# Mutating a minibinder against a superoxide dismutase family protein

The target is a superoxide dismutase family protein from Caproicibacterium, possibly one domain of it.

Target sequence: MFPYIGKYKAFTDLIDHSEPVARAQIRGTGNYRPIHGVLRLYDAPGGTVVTAEVFRLPAEKKPCAANIFALHIHSGSSCTGTEEDPLKNTEGHFNPEDCPHPAHAGDLPPLFASRDGYACMAVFTDRFKPKDVIRRTVVIHKNPDDFTTQPAGNAGEKIACGEIYLAKRT

Starting binder, 75 residues: RKMADEFGYDESSMEEIKEDLIAFGFKEISEKSLDSPIRKYIYGWFKKMYGEVEVFENDEALVVISDKVVFILFK

Structure prediction before any mutation:
Amino acid sequence: MFPYIGKYKAFTDLIDHSEPVARAQIRGTGNYRPIHGVLRLYDAPGGTVVTAEVFRLPAEKKPCAANIFALHIHSGSSCTGTEEDPLKNTEGHFNPEDCPHPAHAGDLPPLFASRDGYACMAVFTDRFKPKDVIRRTVVIHKNPDDFTTQPAGNAGEKIACGEIYLAKRT
Amino acid sequence: RKMADEFGYDESSMEEIKEDLIAFGFKEISEKSLDSPIRKYIYGWFKKMYGEVEVFENDEALVVISDKVVFILFK
């Protein structure tokens, strides 16, 4: 059963007063080197609270620009690859239950960026515990997730990545 | 009362959750409020992923909530 963390103060107090059990430093690749940020994972009843704060996303300043960037946990352990595919070693979405997109355990809400390229979000998911994704990667994509196209929601180029490790000593 | 006891409590009604959000200055946002690309995508994405959701917003954050999801977009 999904625990109902509906009280706003209780949700924000978890983030403000708990230590994350895991984190990833997010960095852009290729033409997206300015992107930087952090993903944090908090242990929560029945699952995980994920927070992501990211800067310098390639947001458009035009009126009506959506500035939405897909965000997924990938099964691969390394933010490396080849010249043609700089993040090839992130592999596919983390999917231990062998589900189709968008039901992969690693499928997260996208980042909604301001015109200045800033995005900050928190989400509860019951699809994994923080320990399940240690040594996995978090990937930001150029385009929004369309939530239907296999295998990855047609999210396009991988533009930033972070390797997920246990949080440093408390 | 401690934070753990207040997390999404199992006996909370949607009315109690709505009252909490209103106390923090949130207002409910209808699907027909399509005055920005972000709101348009949020309704589309979360309804597709999770079915019926309720959306609330104040000057600091937007919150999407149902029996399946809690999501906060910080402004």
């Amino acid at each position: 059963m999904f625990p109902y963390i509906g009280k706003y103060k209780a949700f924000t107090d978890l983030i403000d007063h708990s230590e994350p059990v895991a984190r990833a430093q997010i960095r852009g690749t290729g033409n997206y080197r300015p992107i930087h940020g952090v993903l944090r994972l908090y242990d929560a009843p029945g699952g995980t609270v994920v927070t992501a704060e990211v800067f310098r996303l390639p947001a458009e300043k035009k009126p009506c620009a959506a500035n939405i960037f897909a965000l997924h946990i990938h099964s691969g352990s390394s933010c490396t690859g080849t010249e043609e595919d700089p993040l090839k070693n992130t592999e596919g979405h983390f999917n231990p239950e062998d589900c189709p997109h968008p039901a992969h355990a690693g499928d997260l809400p996208p980042l909604f960026a301001s015109r200045d390229g800033y995005a900050c979000m928190a989400v509860f998911t019951d699809r994994f515990k923080p320990k399940d994704v240690i040594r996995r990667t978090v990937v930001i994509h150029k385009n929004p997730d369309d939530f239907t196209t296999q295998p990855a929601g047609n999210a396009g180029e991988k533009i930033a990545c972070g390797e997920i490790y246990l949080a440093k000593r408390t | 009362r401690k934070m753990a006891d207040e997390f999404g409590y199992d006996e909370s009604s949607m009315e109690e959750i709505k009252e909490d959000l209103i106390a923090f200055g949130f207002k409910e946002i209808s699907e027909k409020s399509l005055d920005s690309p972000i709101r348009k995508y949020i309704y589309g994405w979360f309804k597709k992923m999770y079915g019926e959701v309720e959306v609330f917003e104040n000057d600091e954050a937007l919150v999407v909530i149902s029996d399946k999801v809690v999501f906060i977009l910080f402004k």

The binder's third strand pairs with target strand C120–F124. Its second helix lies against the target's N-terminal region around Y8, and its third helix covers the target loops bearing P102, P109, F112 and F147.

All structures and binding effects here are computed, not measured. Each design is compared with the incumbent, the best so far, and its mutations carry forward only if it takes over.

## E6Y

Q: Where does E6Y stand relative to the incumbent?

A: Level in predicted binding. The first-helix glutamate has no steady contact, while tyrosine reaches target L14, A44 and P45 in a shifted pose. The added contact brings no clear gain.

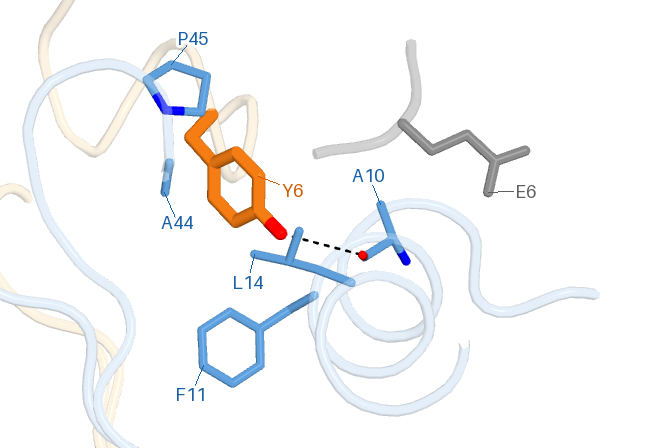
E6Y near target L14, A44 and P45, with the old side chain gray, the new one orange and target residues blue. Here and below, any dashes link polar atoms that lie close in one sampled model; the discussion ignores those that don't recur across predictions.

## F74I

Q: Would the binder hold more firmly with F74I?

A: No, less firmly, as modelled. Isoleucine keeps this third-strand position's backbone hydrogen bond and packing with target C120 but loses M121 and A122. A branched side chain probably cannot cover what the ring does.

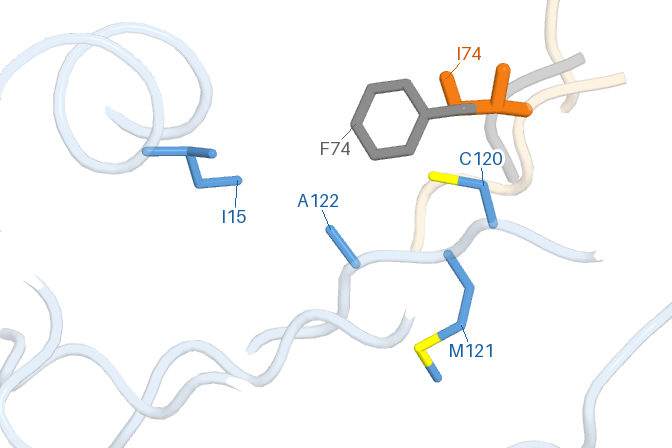
F74I beside target C120, M121 and A122.

## F26Y, F46Y and V69I

Q: Does binding go down with F26Y, F46Y and V69I?

A: Yes, predicted binding drops sharply, and no reliable pose emerges. In the incumbent, loop residue F26 meets target Y8, third-helix F46 meets target P109, and strand residue V69 grazes target V123. The added hydroxyls may suit these snug sites poorly, but no mutation is isolated.

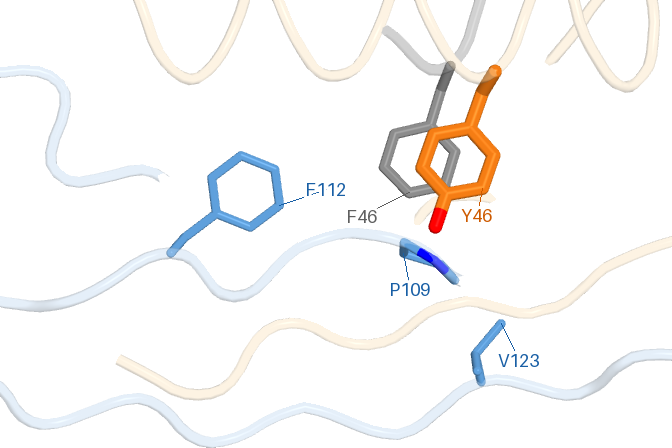
F46Y near target P109, F112 and V123.

## F7S

Q: Could F7S weaken the interaction?

A: Unlikely; predicted binding stays similar. Neither side chain at this first-helix position touches the target steadily, so there seems little to lose here.

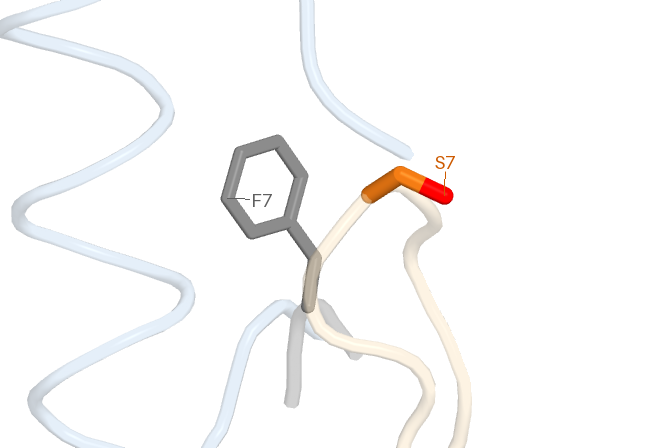
F7S, with no target residue close enough to draw.

## S12E

Q: Should S12E be avoided?

A: Not necessarily; it is predicted to be neutral. The loop serine brushes target K7, but glutamate forms no lasting contact despite the complementary charge, and the pose shifts.

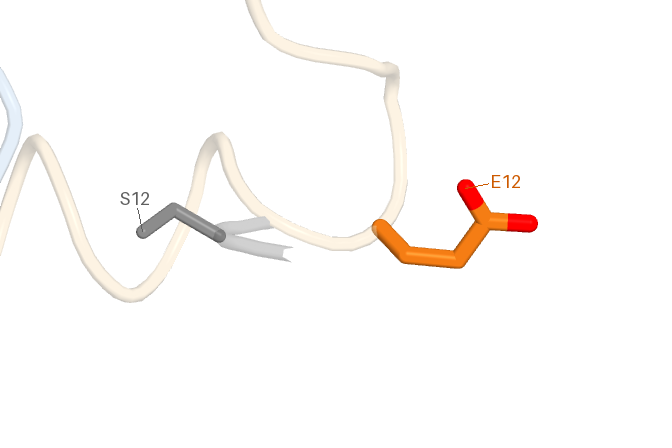
S12E, with no target residue in drawing range.

## G44N, F46Y and K68F

Q: How does the design with G44N, F46Y and K68F compare?

A: Far behind in predicted binding, with no dependable pose. Originally, third-helix G44 just reaches target F147 and loop residue K68 has no steady partner. F46Y, at the contact with target P109, recurs from the earlier collapse, making it a suspect without proving it responsible.

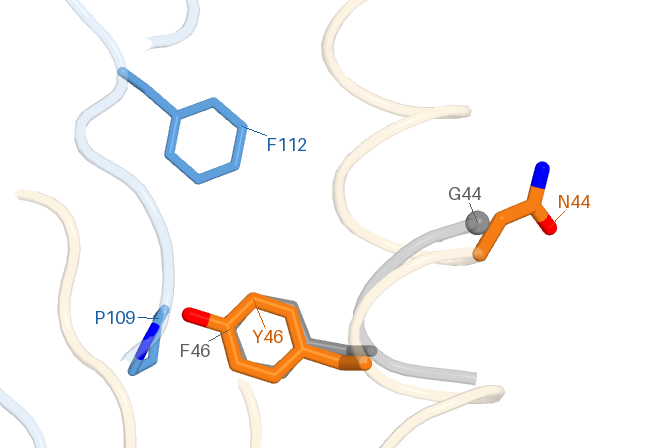
F46Y and G44N, with target P109 and F112.

## M3F

Q: Would M3F give a firmer hold?

A: No, the computed hold is about the same. Unlike methionine, the ring rests on target P45. As with E6Y, a new first-helix contact there makes little difference.

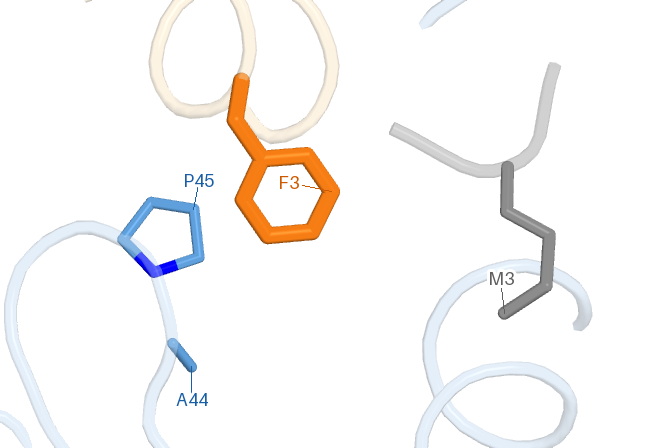
M3F near target A44 and P45.

## F24Y, F46L and L73P

Q: If I introduce F24Y, F46L and L73P, does binding fall?

A: Yes, steeply in the prediction, which finds no trustworthy pose. All three sit in the interface: second-helix F24 on target Y8 and K9, F46 on target P109, and L73 on target F112. Proline lacks a backbone NH and could distort the pairing strand, though the causes cannot be separated.

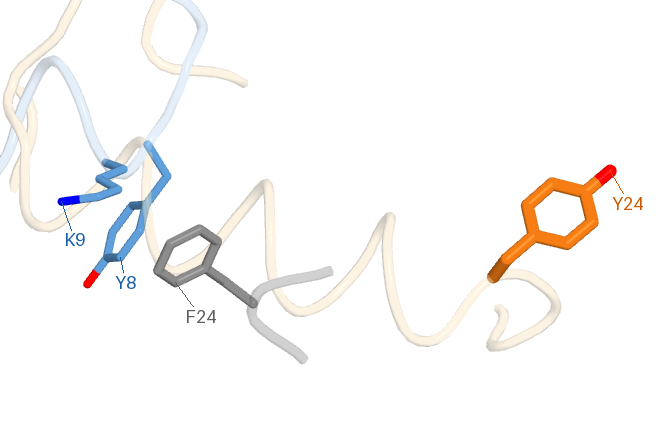
F24Y beside target Y8 and K9.

## F26E

Q: Could F26E loosen the complex?

A: Yes, it is predicted to. Glutamate gives up the loop's contact with target Y8 and only skims target M1. The pose shifts, and binder F24 loses Y8 too. A charge probably disrupts the aromatic cluster around that tyrosine.

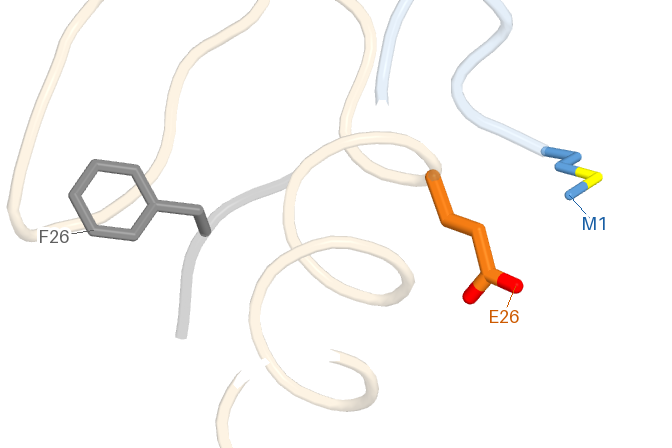
F26E near target M1.

## I17V, I65L and V69I

Q: Should the combination I17V, I65L and V69I be avoided?

A: Not necessarily; its computed effect is neutral. Second-helix residue 17 keeps target G6 and trades Y4 for F2. Second-strand residue 65 loses target G6, while residue 69 settles against target V123. These hydrophobic swaps may be individually mild or may cancel out.

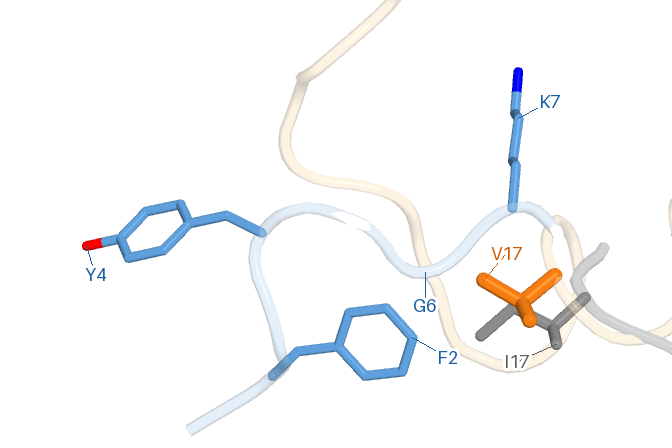
I17V with target F2, Y4, G6 and K7.

## D20E, I38T and G44K

Q: Where do D20E, I38T and G44K leave the binder?

A: Ahead in predicted binding, and this design becomes the incumbent. On the second helix, D20 already hydrogen-bonds to the backbone of target Y8. The longer glutamate also bonds to the K9 backbone and packs against Y8. On the third helix, T38 loses target F112, and K44 has no steady contact. Glutamate's reach is a plausible explanation, but the credit belongs to the trio.

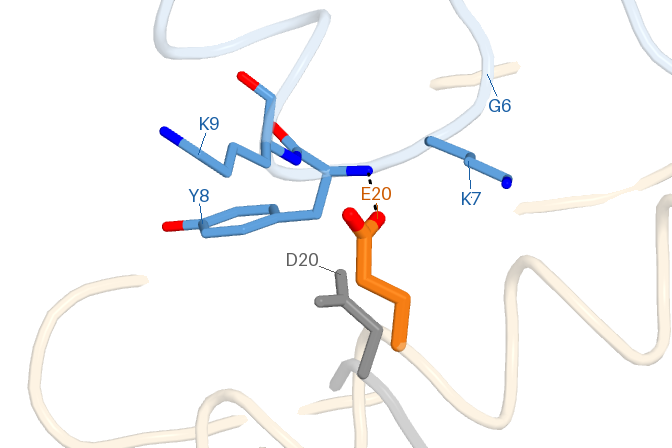
D20E beside target G6, K7, Y8 and K9.

## L34M

Q: Would the binder grip more tightly with L34M?

A: No, about as tightly as before in the model. This loop position has no steady contact with either hydrophobic side chain.

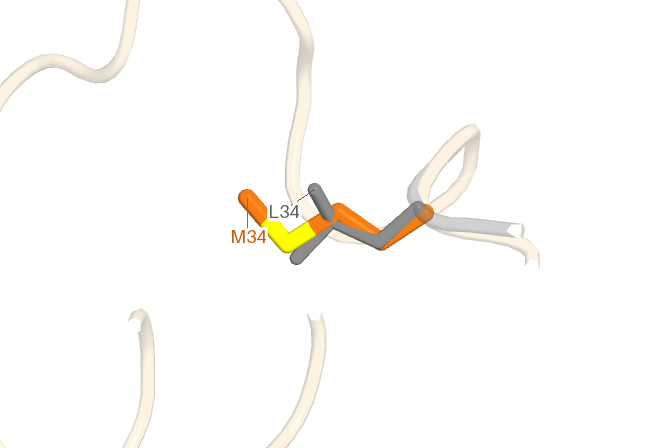
L34M, with no target residue near enough to show.

## P37L

Q: Does binding drop with P37L?

A: No, predicted binding holds steady. The third-helix proline has no steady contact, and leucine merely grazes target C64 and A66. Binder T38 gains a hydrogen bond to the A66 backbone, without evident benefit.

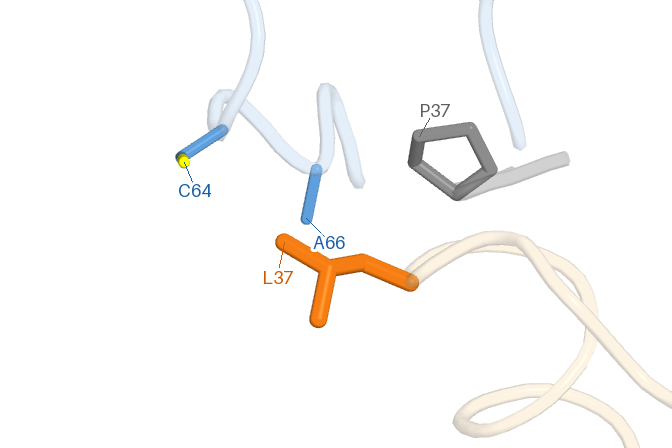
P37L near target C64 and A66.

## M49H

Q: Could M49H weaken the interaction?

A: Unlikely; it is predicted to strengthen it, and the design takes over as incumbent. By now third-helix M49 lacks a steady contact. Histidine packs against target P102 and hydrogen-bonds to its backbone, so a polar ring appears to suit this loop. Elsewhere, T38 bonds to target A66 and K48 meets target F147, while E20 loses its bond to target K9.

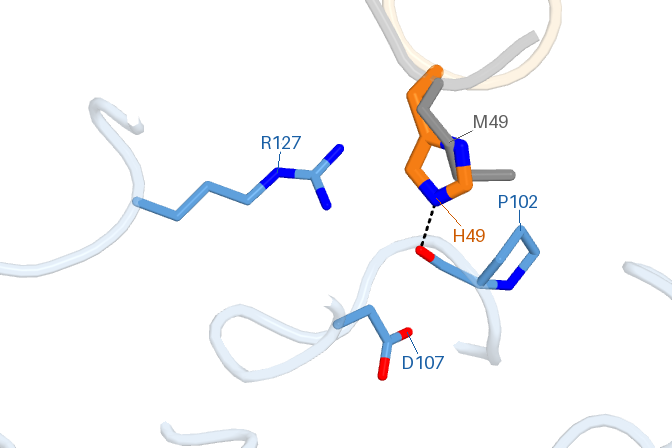
M49H with target P102, D107 and R127.

## F74Y

Q: Should F74Y be avoided?

A: No, it boosts predicted binding and joins the incumbent. Tyrosine keeps the backbone bond to target C120 and the packing on C120 and M121, but loses A122. These local contacts do not explain the gain. Farther away, several contacts rearrange, and binder F7 settles on target A10 and P45.

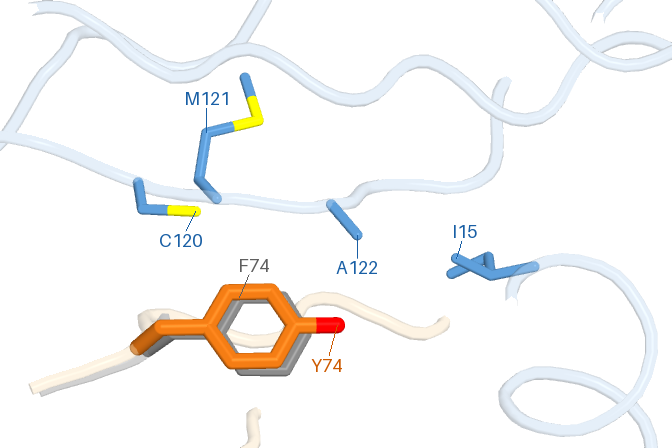
F74Y with target I15, C120, M121 and A122.

## Y74L

Q: How does Y74L compare with the incumbent?

A: It falls behind in predicted binding. Leucine retains target C120 but loses M121, as isoleucine did, and the pose shifts. Together, the variants suggest that this position needs an aromatic ring to span both residues.

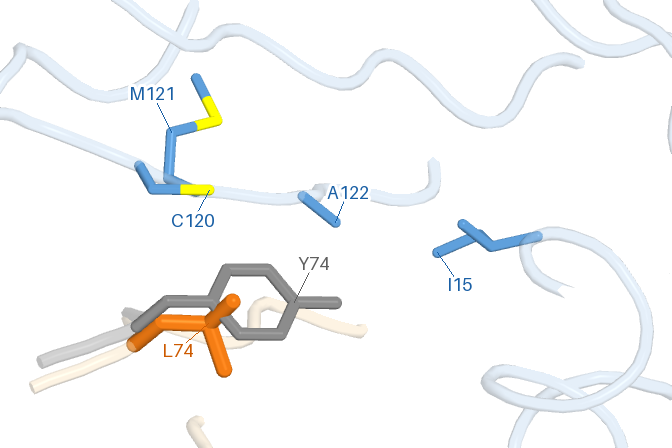
Y74L with target I15, C120, M121 and A122.

## Y9F

Q: Would Y9F make the hold firmer?

A: No, it is modelled as about equally firm. Without the hydroxyl, this loop residue's contact with target P45 becomes glancing, and binder D67 loses its backbone bond to target K7. Neither change seems decisive.

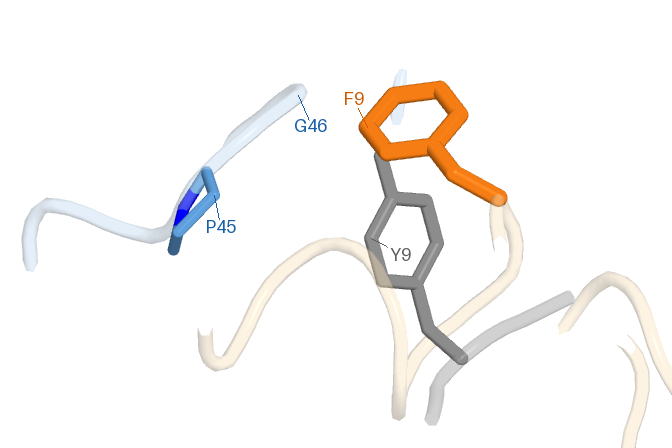
Y9F near target P45 and G46.

## V70E

Q: If I introduce V70E, does binding go down?

A: Yes, predicted binding drops. This third-strand position keeps its backbone bond to target F124 and its packing on F11, but swaps K7 for I5. Binder E20 and D67 lose their hydrogen bonds to target K7, and I65 loses contact with it. A carboxylate beside the nonpolar F11 is probably unfavorable and may unsettle these neighbors.

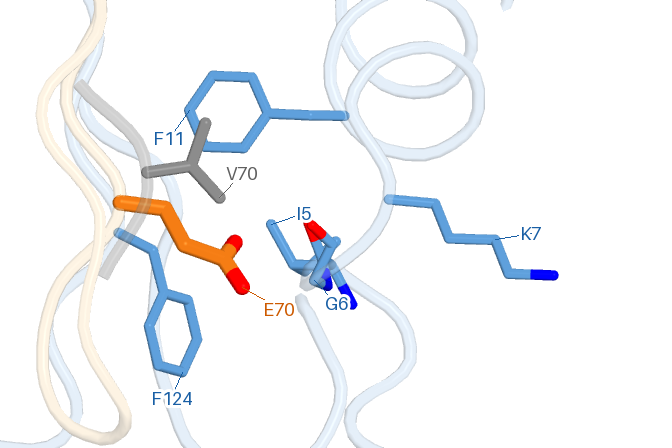
V70E with target I5, G6, K7, F11 and F124.

## The final design

The best design carries D20E, I38T, G44K, M49H and F74Y. It is predicted to bind far better than the start, with a confidently modelled interface.

Final sequence: RKMADEFGYDESSMEEIKEELIAFGFKEISEKSLDSPTRKYIYKWFKKHYGEVEVFENDEALVVISDKVVFILYK

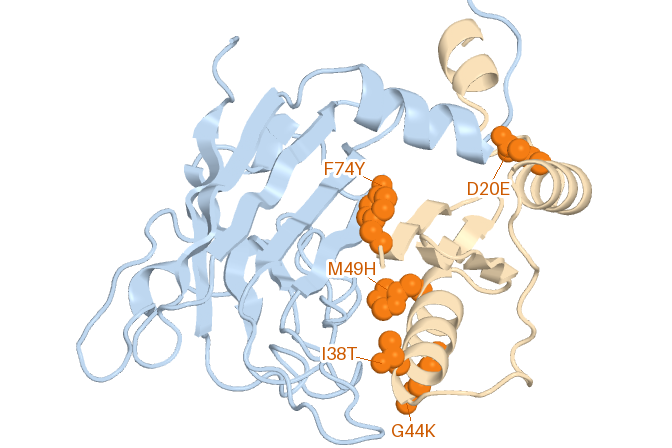
The final complex, with the target pale blue, the binder pale orange and mutated side chains as orange spheres.

## What this target wants

The predictions favor a binder strand whose residues 70, 72 and 74 pair with target F124, A122 and C120. Position 74 prefers an aromatic ring, tyrosine above phenylalanine, and position 70 prefers nonpolar valine to glutamate.

Around target Y8, they favor a hydrophobic cluster of binder L21, F24, F26 and V63. Glutamate at 20 reaches the target backbone from K7 to K9, though it is tested only alongside T38 and K44.

Over target P109, F112 and F147, the best model places bulky hydrophobic residues: binder Y41, I42, W45, F46, F71 and L73. Histidine at 49 is favored against target P102.

The predictions argue against glutamate at 26 or 70 and against isoleucine or leucine at 74. Replacing F46 deserves caution, since every design that does so loses its pose, although always with other mutations present. Extra first-helix contacts near target P45, added through positions 3 or 6, bring no clear predicted gain.